Client: A phenylalanine on one of the target's strands sits beside a helical surface, and my nanobody is modelled across both. The target is an antibiotic biosynthesis monooxygenase from Pseudomonadaceae.

Target sequence: MSPSAIAIVRVQAFPGQGSALGAHLNELLDQVRQQPGCQSGELRALAADRWQVQTRWASQADLEAHLSGSKAQQWLGRLGCGELAQGLEFESRSAD

Starting nanobody: AVQLQASGGGFVQPGGSLRLSCAASGFSIVFYSMGWFRQAPGKEREFVSYIGPGGDSTYYEDSVKGRFTISRDNSKNTVYLQMNSLRAEDTATYYCAASNRLRPRFLEEDVGYWGQGTQVTVSS

Modelled complex:
């Protein structure tokens, strides 16, 4: 019986590309919300060029399965390898 | 406290193999980029390889590509570097590193936790 989990990803846009990054992150969230165990997903602007994605998962195992999947790995590459953003930062914790 | 314990170094002849291990304690590696740097005497520390969260995104410095393989076992909270076809120029102290950031390159400035080094010596 795994506790529920929260994943937080902060993404740094290239200068002047904050709105474009936000649009990409909405597309990502549409896909993530369909993943097994995903309970919710939120996108929040932290600054003009910095976004936060927060997702809640029914269990740590569901989050890990999503993260290891090919779609998640594709997005990690796009956001982390200089295609869509300068990079990203991860955080996770148990809900409640 | 957070620790990264690197091990598995040693002396080996050219063409030989070694497997480095990096066991983490005090945190879960699941959401970390994990990697290896190395430093030869008289040289700056250089990137070797890293593996992204979840285990599918791997990256290698050009001189080790095809010879080294990074992997992770999240259930053991451990990262490995399999080093094959070793050459004299691979001689260095190898350092395990962890970052909660993912960027096109695994930069020293992004490293949040460093392990103690393990020595790899490739010599006839």

Consultant: That phenylalanine is target F90. The binder's P53 rests against it, and binder N100 hydrogen bonds to its backbone. CDR1 covers the target's helix from Q60 to L67, while CDR3 follows the strand from L88 to F90. Numbering is sequential along each chain and follows no antibody scheme. All structures and binding effects here are computed, and none is an experimental result.

Client: What does R101→F + R103→N in CDR3 do?

Consultant: This candidate is predicted to bind worse. Binder R101 originally lies against target E89, while R103 only grazes target G80, Q86 and G87. The variant has no reliable modelled placement. Losing positive charge beside E89 may matter, but the two substitutions cannot be separated. The start remains the parent sequence, the design on which the next candidate is built.

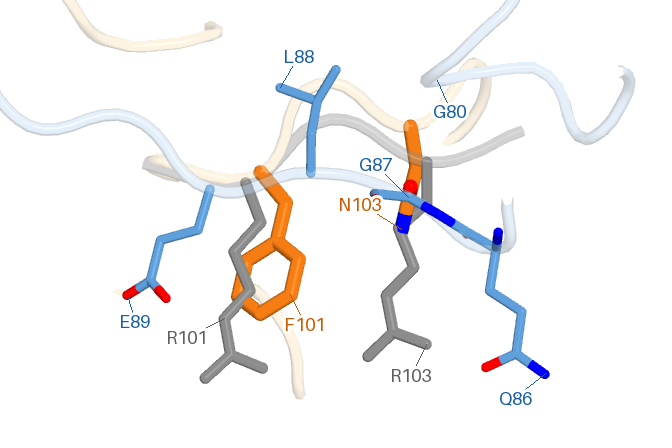
R101→F + R103→N is overlaid on the parent's pose, with old side chains gray, new ones orange, and target G80, Q86, G87, L88 and E89 blue. In every panel, a dashed line is a polar contact in that particular model; the text counts only contacts that most of the models share.

Client: And P53→L in CDR2?

Consultant: Predicted affinity rises sharply. Like proline, leucine touches target F90 and makes a backbone hydrogen bond to target Q73. The gains appear in CDR1: binder S28 hydrogen bonds to target E64, F31 also meets E64, and V30 reaches target L67. A larger hydrophobic side chain on a freer backbone may let both loops settle better. L53 joins the parent sequence.

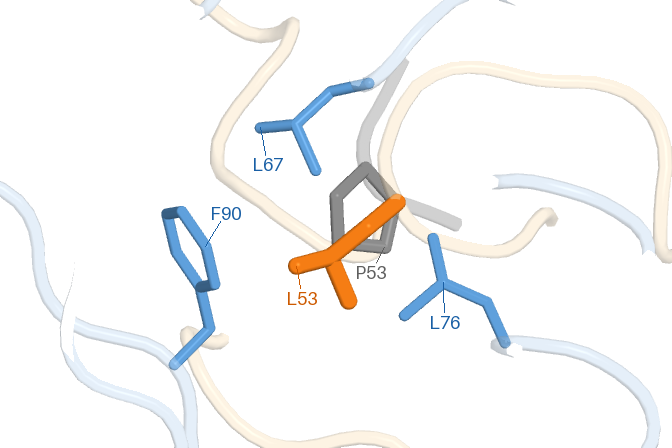
P53→L is shown with target L67, L76 and F90.

Client: How about F31→H + R101→H, in CDR1 and CDR3?

Consultant: The predicted effect is strongly negative, and no dependable pose emerges. The parent's F31 nestles among target Q60, L63, E64, L67, F90 and S92, and its R101 leans on E89. A smaller, more polar ring probably suits that largely hydrophobic pocket poorly, though either substitution could be responsible.

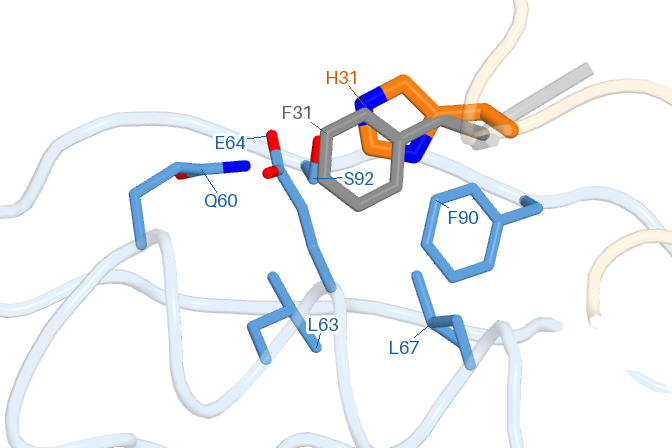
F31→H is shown among target Q60, L63, E64, L67, F90 and S92.

Client: What about F31→Y alone?

Consultant: Computed binding goes down steeply. Tyrosine adds only a hydroxyl to the ring that sits against target L63, L67 and F90, yet the binder can no longer be placed with confidence. The pocket may accommodate a polar tip poorly, but there are no trustworthy new contacts to confirm that. F31 stays.

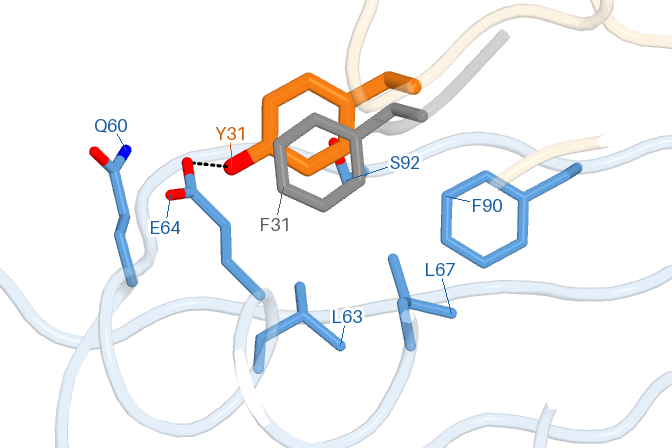
F31→Y appears with target Q60, L63, E64, L67, F90 and S92.

Client: What happens with S28→K in CDR1?

Consultant: It is predicted to bind better. Serine's hydrogen bond to target E64 becomes a salt bridge, and binder D56 also settles against target Q73. Lysine's length and positive charge plausibly suit this acidic spot on the helix. The parent sequence now carries K28 and L53.

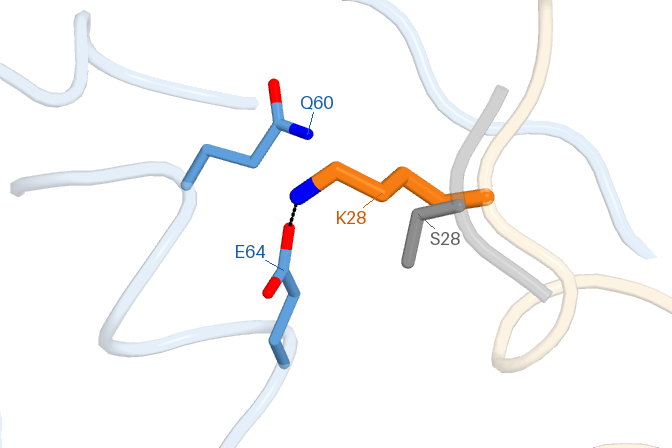
S28→K is shown beside target Q60 and E64.

Client: And L102→D in CDR3?

Consultant: Predicted affinity falls. Leucine fits against target L76, G80 and L88. Aspartate keeps the contact and backbone hydrogen bond with L88 but loses L76 and G80, and binder D56 lets go of target Q73. A short, charged side chain seems a poor match for this greasy patch, so L102 is retained.

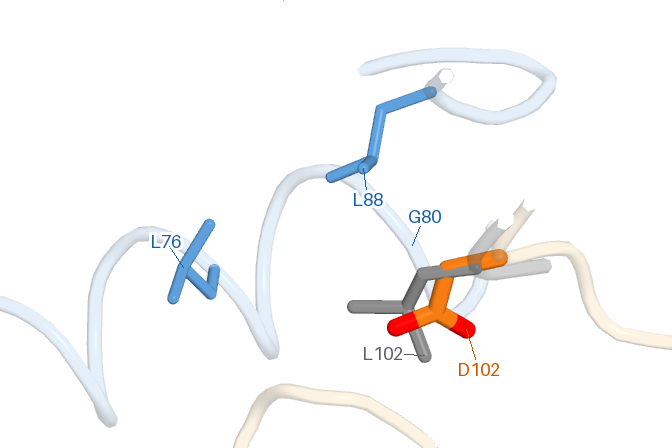
L102→D is shown with target L76, G80 and L88.

Client: Further along that loop, how does R103→D + P104→T fare?

Consultant: It is predicted to bind much worse. In the parent sequence, R103 only brushes the target, while P104 sits on target G80 and C81. The candidate's pose is too uncertain to read. Reversing a charge or giving up proline's rigidity could each disturb the loop, and neither substitution is kept.

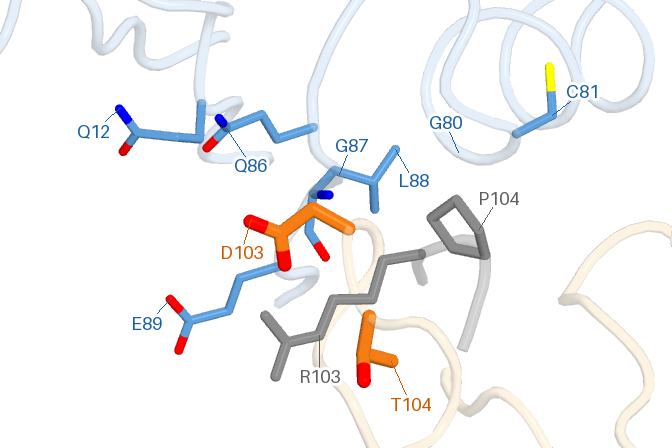
R103→D + P104→T is overlaid on the parent's pose near target G80, C81, Q86, G87, L88 and E89.

Client: What about N100→H + R101→H, also in CDR3?

Consultant: Computed binding goes down. Binder H100 preserves the backbone pairing with target F90 but lacks asparagine's side-chain hydrogen bond to that backbone. H101 still touches target E89, while binder D56 no longer rests against target Q73. The missing hydrogen bond is a plausible cause, although arginine's charge is lost at the same time. The parent sequence stands.

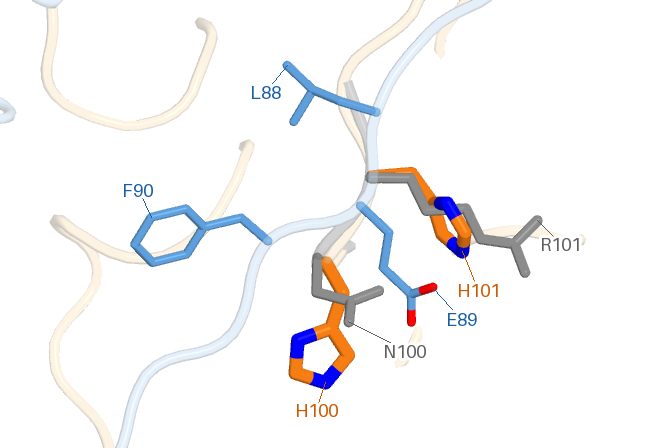
N100→H + R101→H is shown along target L88, E89 and F90.

Client: Back in CDR1, what does F31→W do?

Consultant: The predicted effect is large and negative, with no convincing placement for the binder. Tryptophan is still aromatic, but its double ring may be too bulky for the space phenylalanine occupies between the target's helix and F90. It is not carried forward.

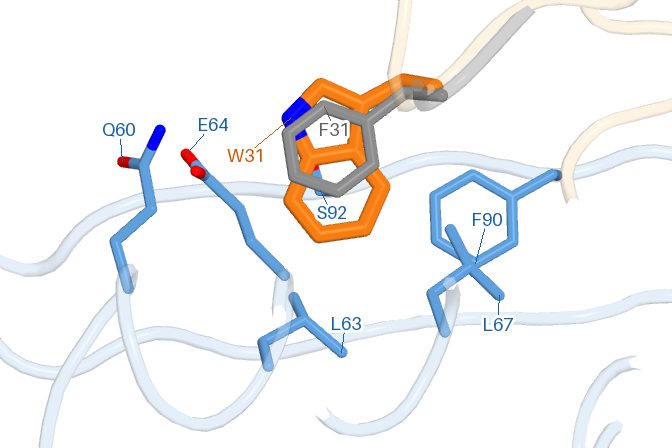
F31→W is overlaid on the parent's pose among target Q60, L63, E64, L67, F90 and S92.

Client: And K28→T?

Consultant: Predicted affinity falls a long way. The salt bridge to target E64 disappears, and threonine scarcely reaches that residue or Q60. It is presumably too short to replace lysine, and it has no charge to offer. K28 stays.

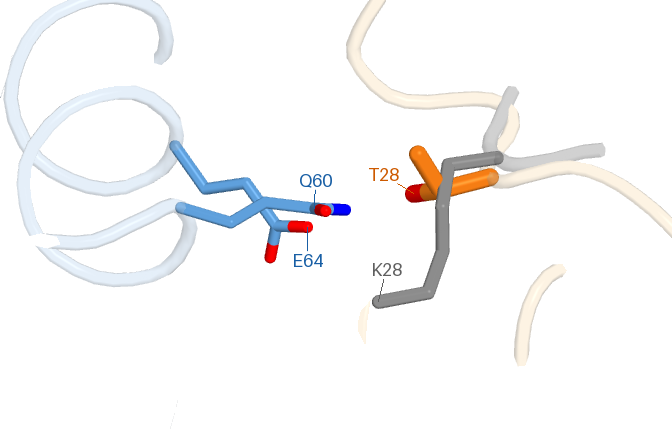
K28→T appears beside target Q60 and E64.

Client: How does F31→Y fare with K28 in the parent sequence?

Consultant: It is predicted to bind worse. This time there is a pose to read: tyrosine keeps target L63, E64, L67, F90 and S92, loses Q60, and hydrogen bonds to E64. The new bond apparently does not repay the cost of fitting a hydroxyl there, so phenylalanine remains.

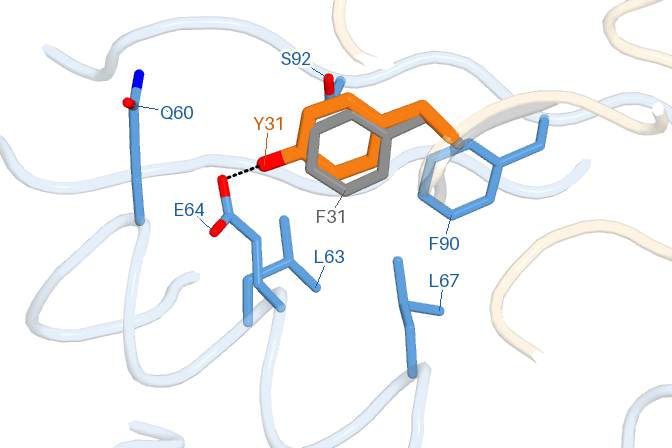
F31→Y is drawn among target Q60, L63, E64, L67, F90 and S92.

Client: What about R103→G alone in CDR3?

Consultant: Computed binding is essentially unchanged. Arginine and glycine both just skim target G80, Q86 and G87, and binder P104 picks up a contact with target G82. This suggests that the arginine side chain contributes little. The parent sequence keeps R103.

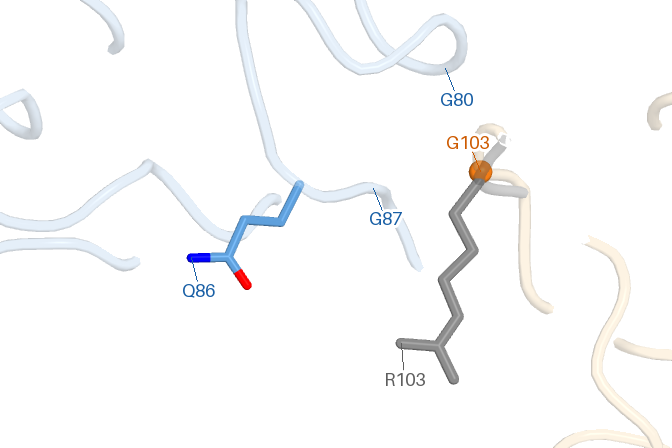
R103→G is shown near target G80, Q86 and G87.

Client: And V30→N + G55→T, in CDR1 and CDR2?

Consultant: Predicted affinity falls sharply. The parent's V30 lies against target E64, and its G55 makes a backbone hydrogen bond to target Q73. No reliable arrangement is found for the variant. Asparagine may pack less well, or threonine may strain a turn that favors glycine. The pair leaves that open, and both are dropped.

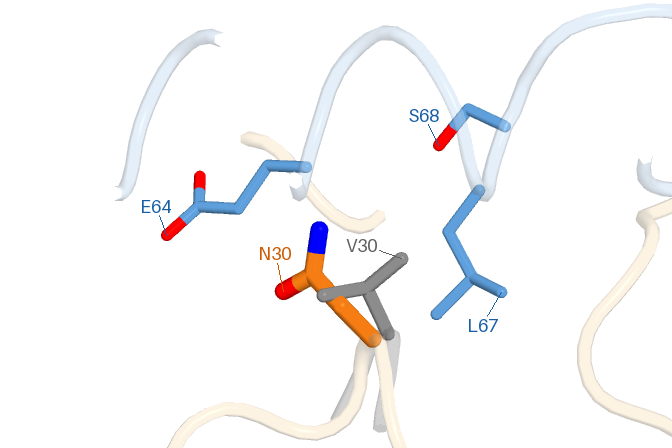
V30→N is overlaid on the parent's pose beside target E64, L67 and S68.

Client: In the same two loops, what does S33→T + D56→G do?

Consultant: The predicted effect is positive. Binder position 33 has no lasting target contact with either side chain. Glycine at 56 gives up aspartate's packing and backbone hydrogen bond with target Q73, while another backbone bond to Q73 passes from binder L53 to G54. These contacts do not really explain the gain, and neither substitution can take the credit alone. Both enter the parent sequence.

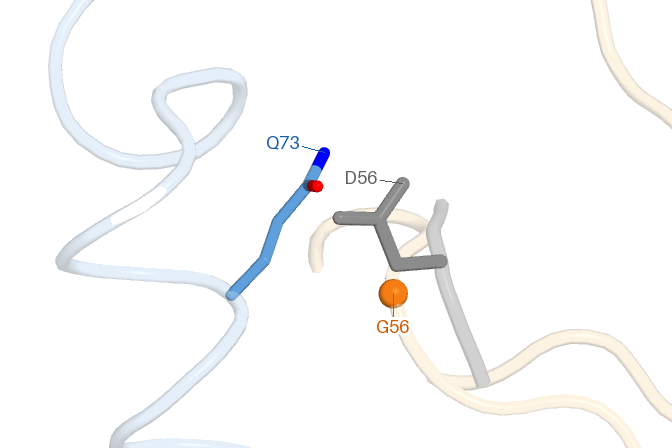
D56→G is shown with target Q73.

Client: How about K28→L?

Consultant: Computed binding goes down. Leucine loses lysine's packing and salt bridge with target E64, leaving only glancing contact there and at Q60. Binder V30 also loses target L67, and N100 loses its side-chain hydrogen bonds to target E89 and F90. Binder R101 gains a salt bridge to E89 and G56 a backbone bond to Q73, apparently without making up the difference. As with threonine, the likely lack is reach and charge, and K28 is retained.

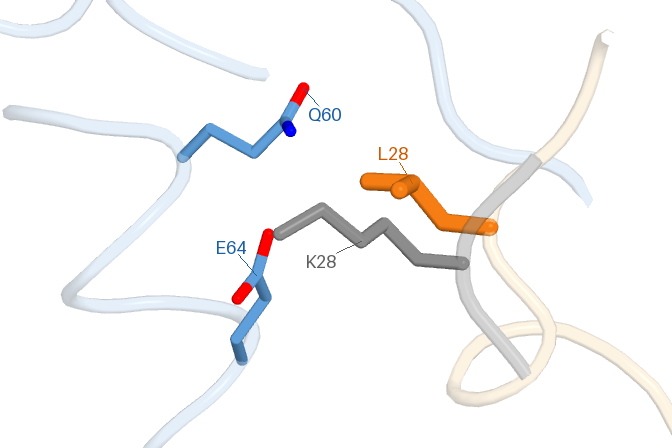
K28→L is drawn beside target Q60 and E64.

Client: And F31→Y + L102→V?

Consultant: That candidate is predicted to bind worse. Tyrosine again trades contact with target Q60 for a hydrogen bond to E64. Valine holds on to target L88, backbone bond included, but misses L76 and G80, as aspartate does. That suggests reach matters at 102 as well as hydrophobicity. Binder N100 also loses its hydrogen bond to target E89. Since tyrosine is unfavorable by itself, valine's share is uncertain.

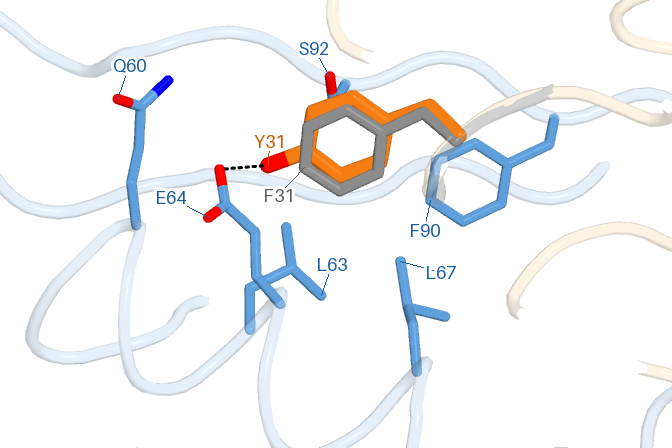
F31→Y is shown against target Q60, L63, E64, L67, F90 and S92.

Client: Which design comes out best overall?

Consultant: The one carrying S28→K + S33→T + P53→L + D56→G. It is predicted to bind far better than the start, and its interface is modelled with confidence.

Its sequence: AVQLQASGGGFVQPGGSLRLSCAASGFKIVFYTMGWFRQAPGKEREFVSYIGLGGGSTYYEDSVKGRFTISRDNSKNTVYLQMNSLRAEDTATYYCAASNRLRPRFLEEDVGYWGQGTQVTVSS

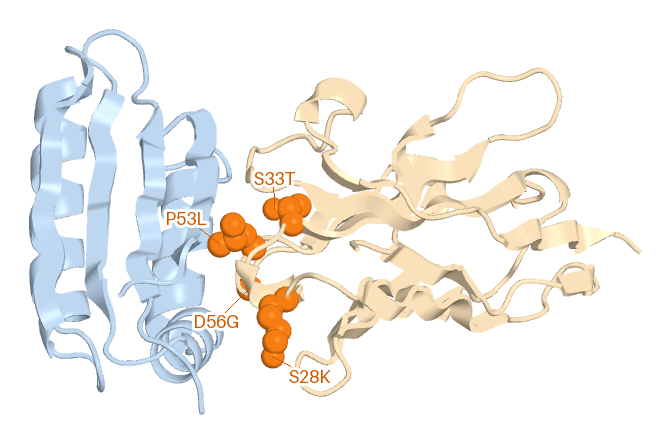
The whole complex shows the target in pale blue and the binder in pale orange, with side chains that differ from the start as orange spheres.

Client: So what does this target want from a binder?

Consultant: The predictions favor well-fitted hydrophobic side chains: phenylalanine at binder position 31 among target L63, L67 and F90, leucine at 53 against target L76 and F90, and leucine at 102 across target L76, G80 and L88. Around them, they favor lysine at 28 to pair with target E64, and a CDR3 backbone hydrogen bonded to the target's strand.

Binder V30, G55, N100, R101 and P104 look worth keeping, and T33 with G56 is favored, although all that evidence comes from paired substitutions. Position 103 tolerates losing its side chain. The predictions argue against a larger or more polar ring at 31, a shorter, uncharged residue at 28, proline at 53, and an acidic or probably any shorter side chain at 102.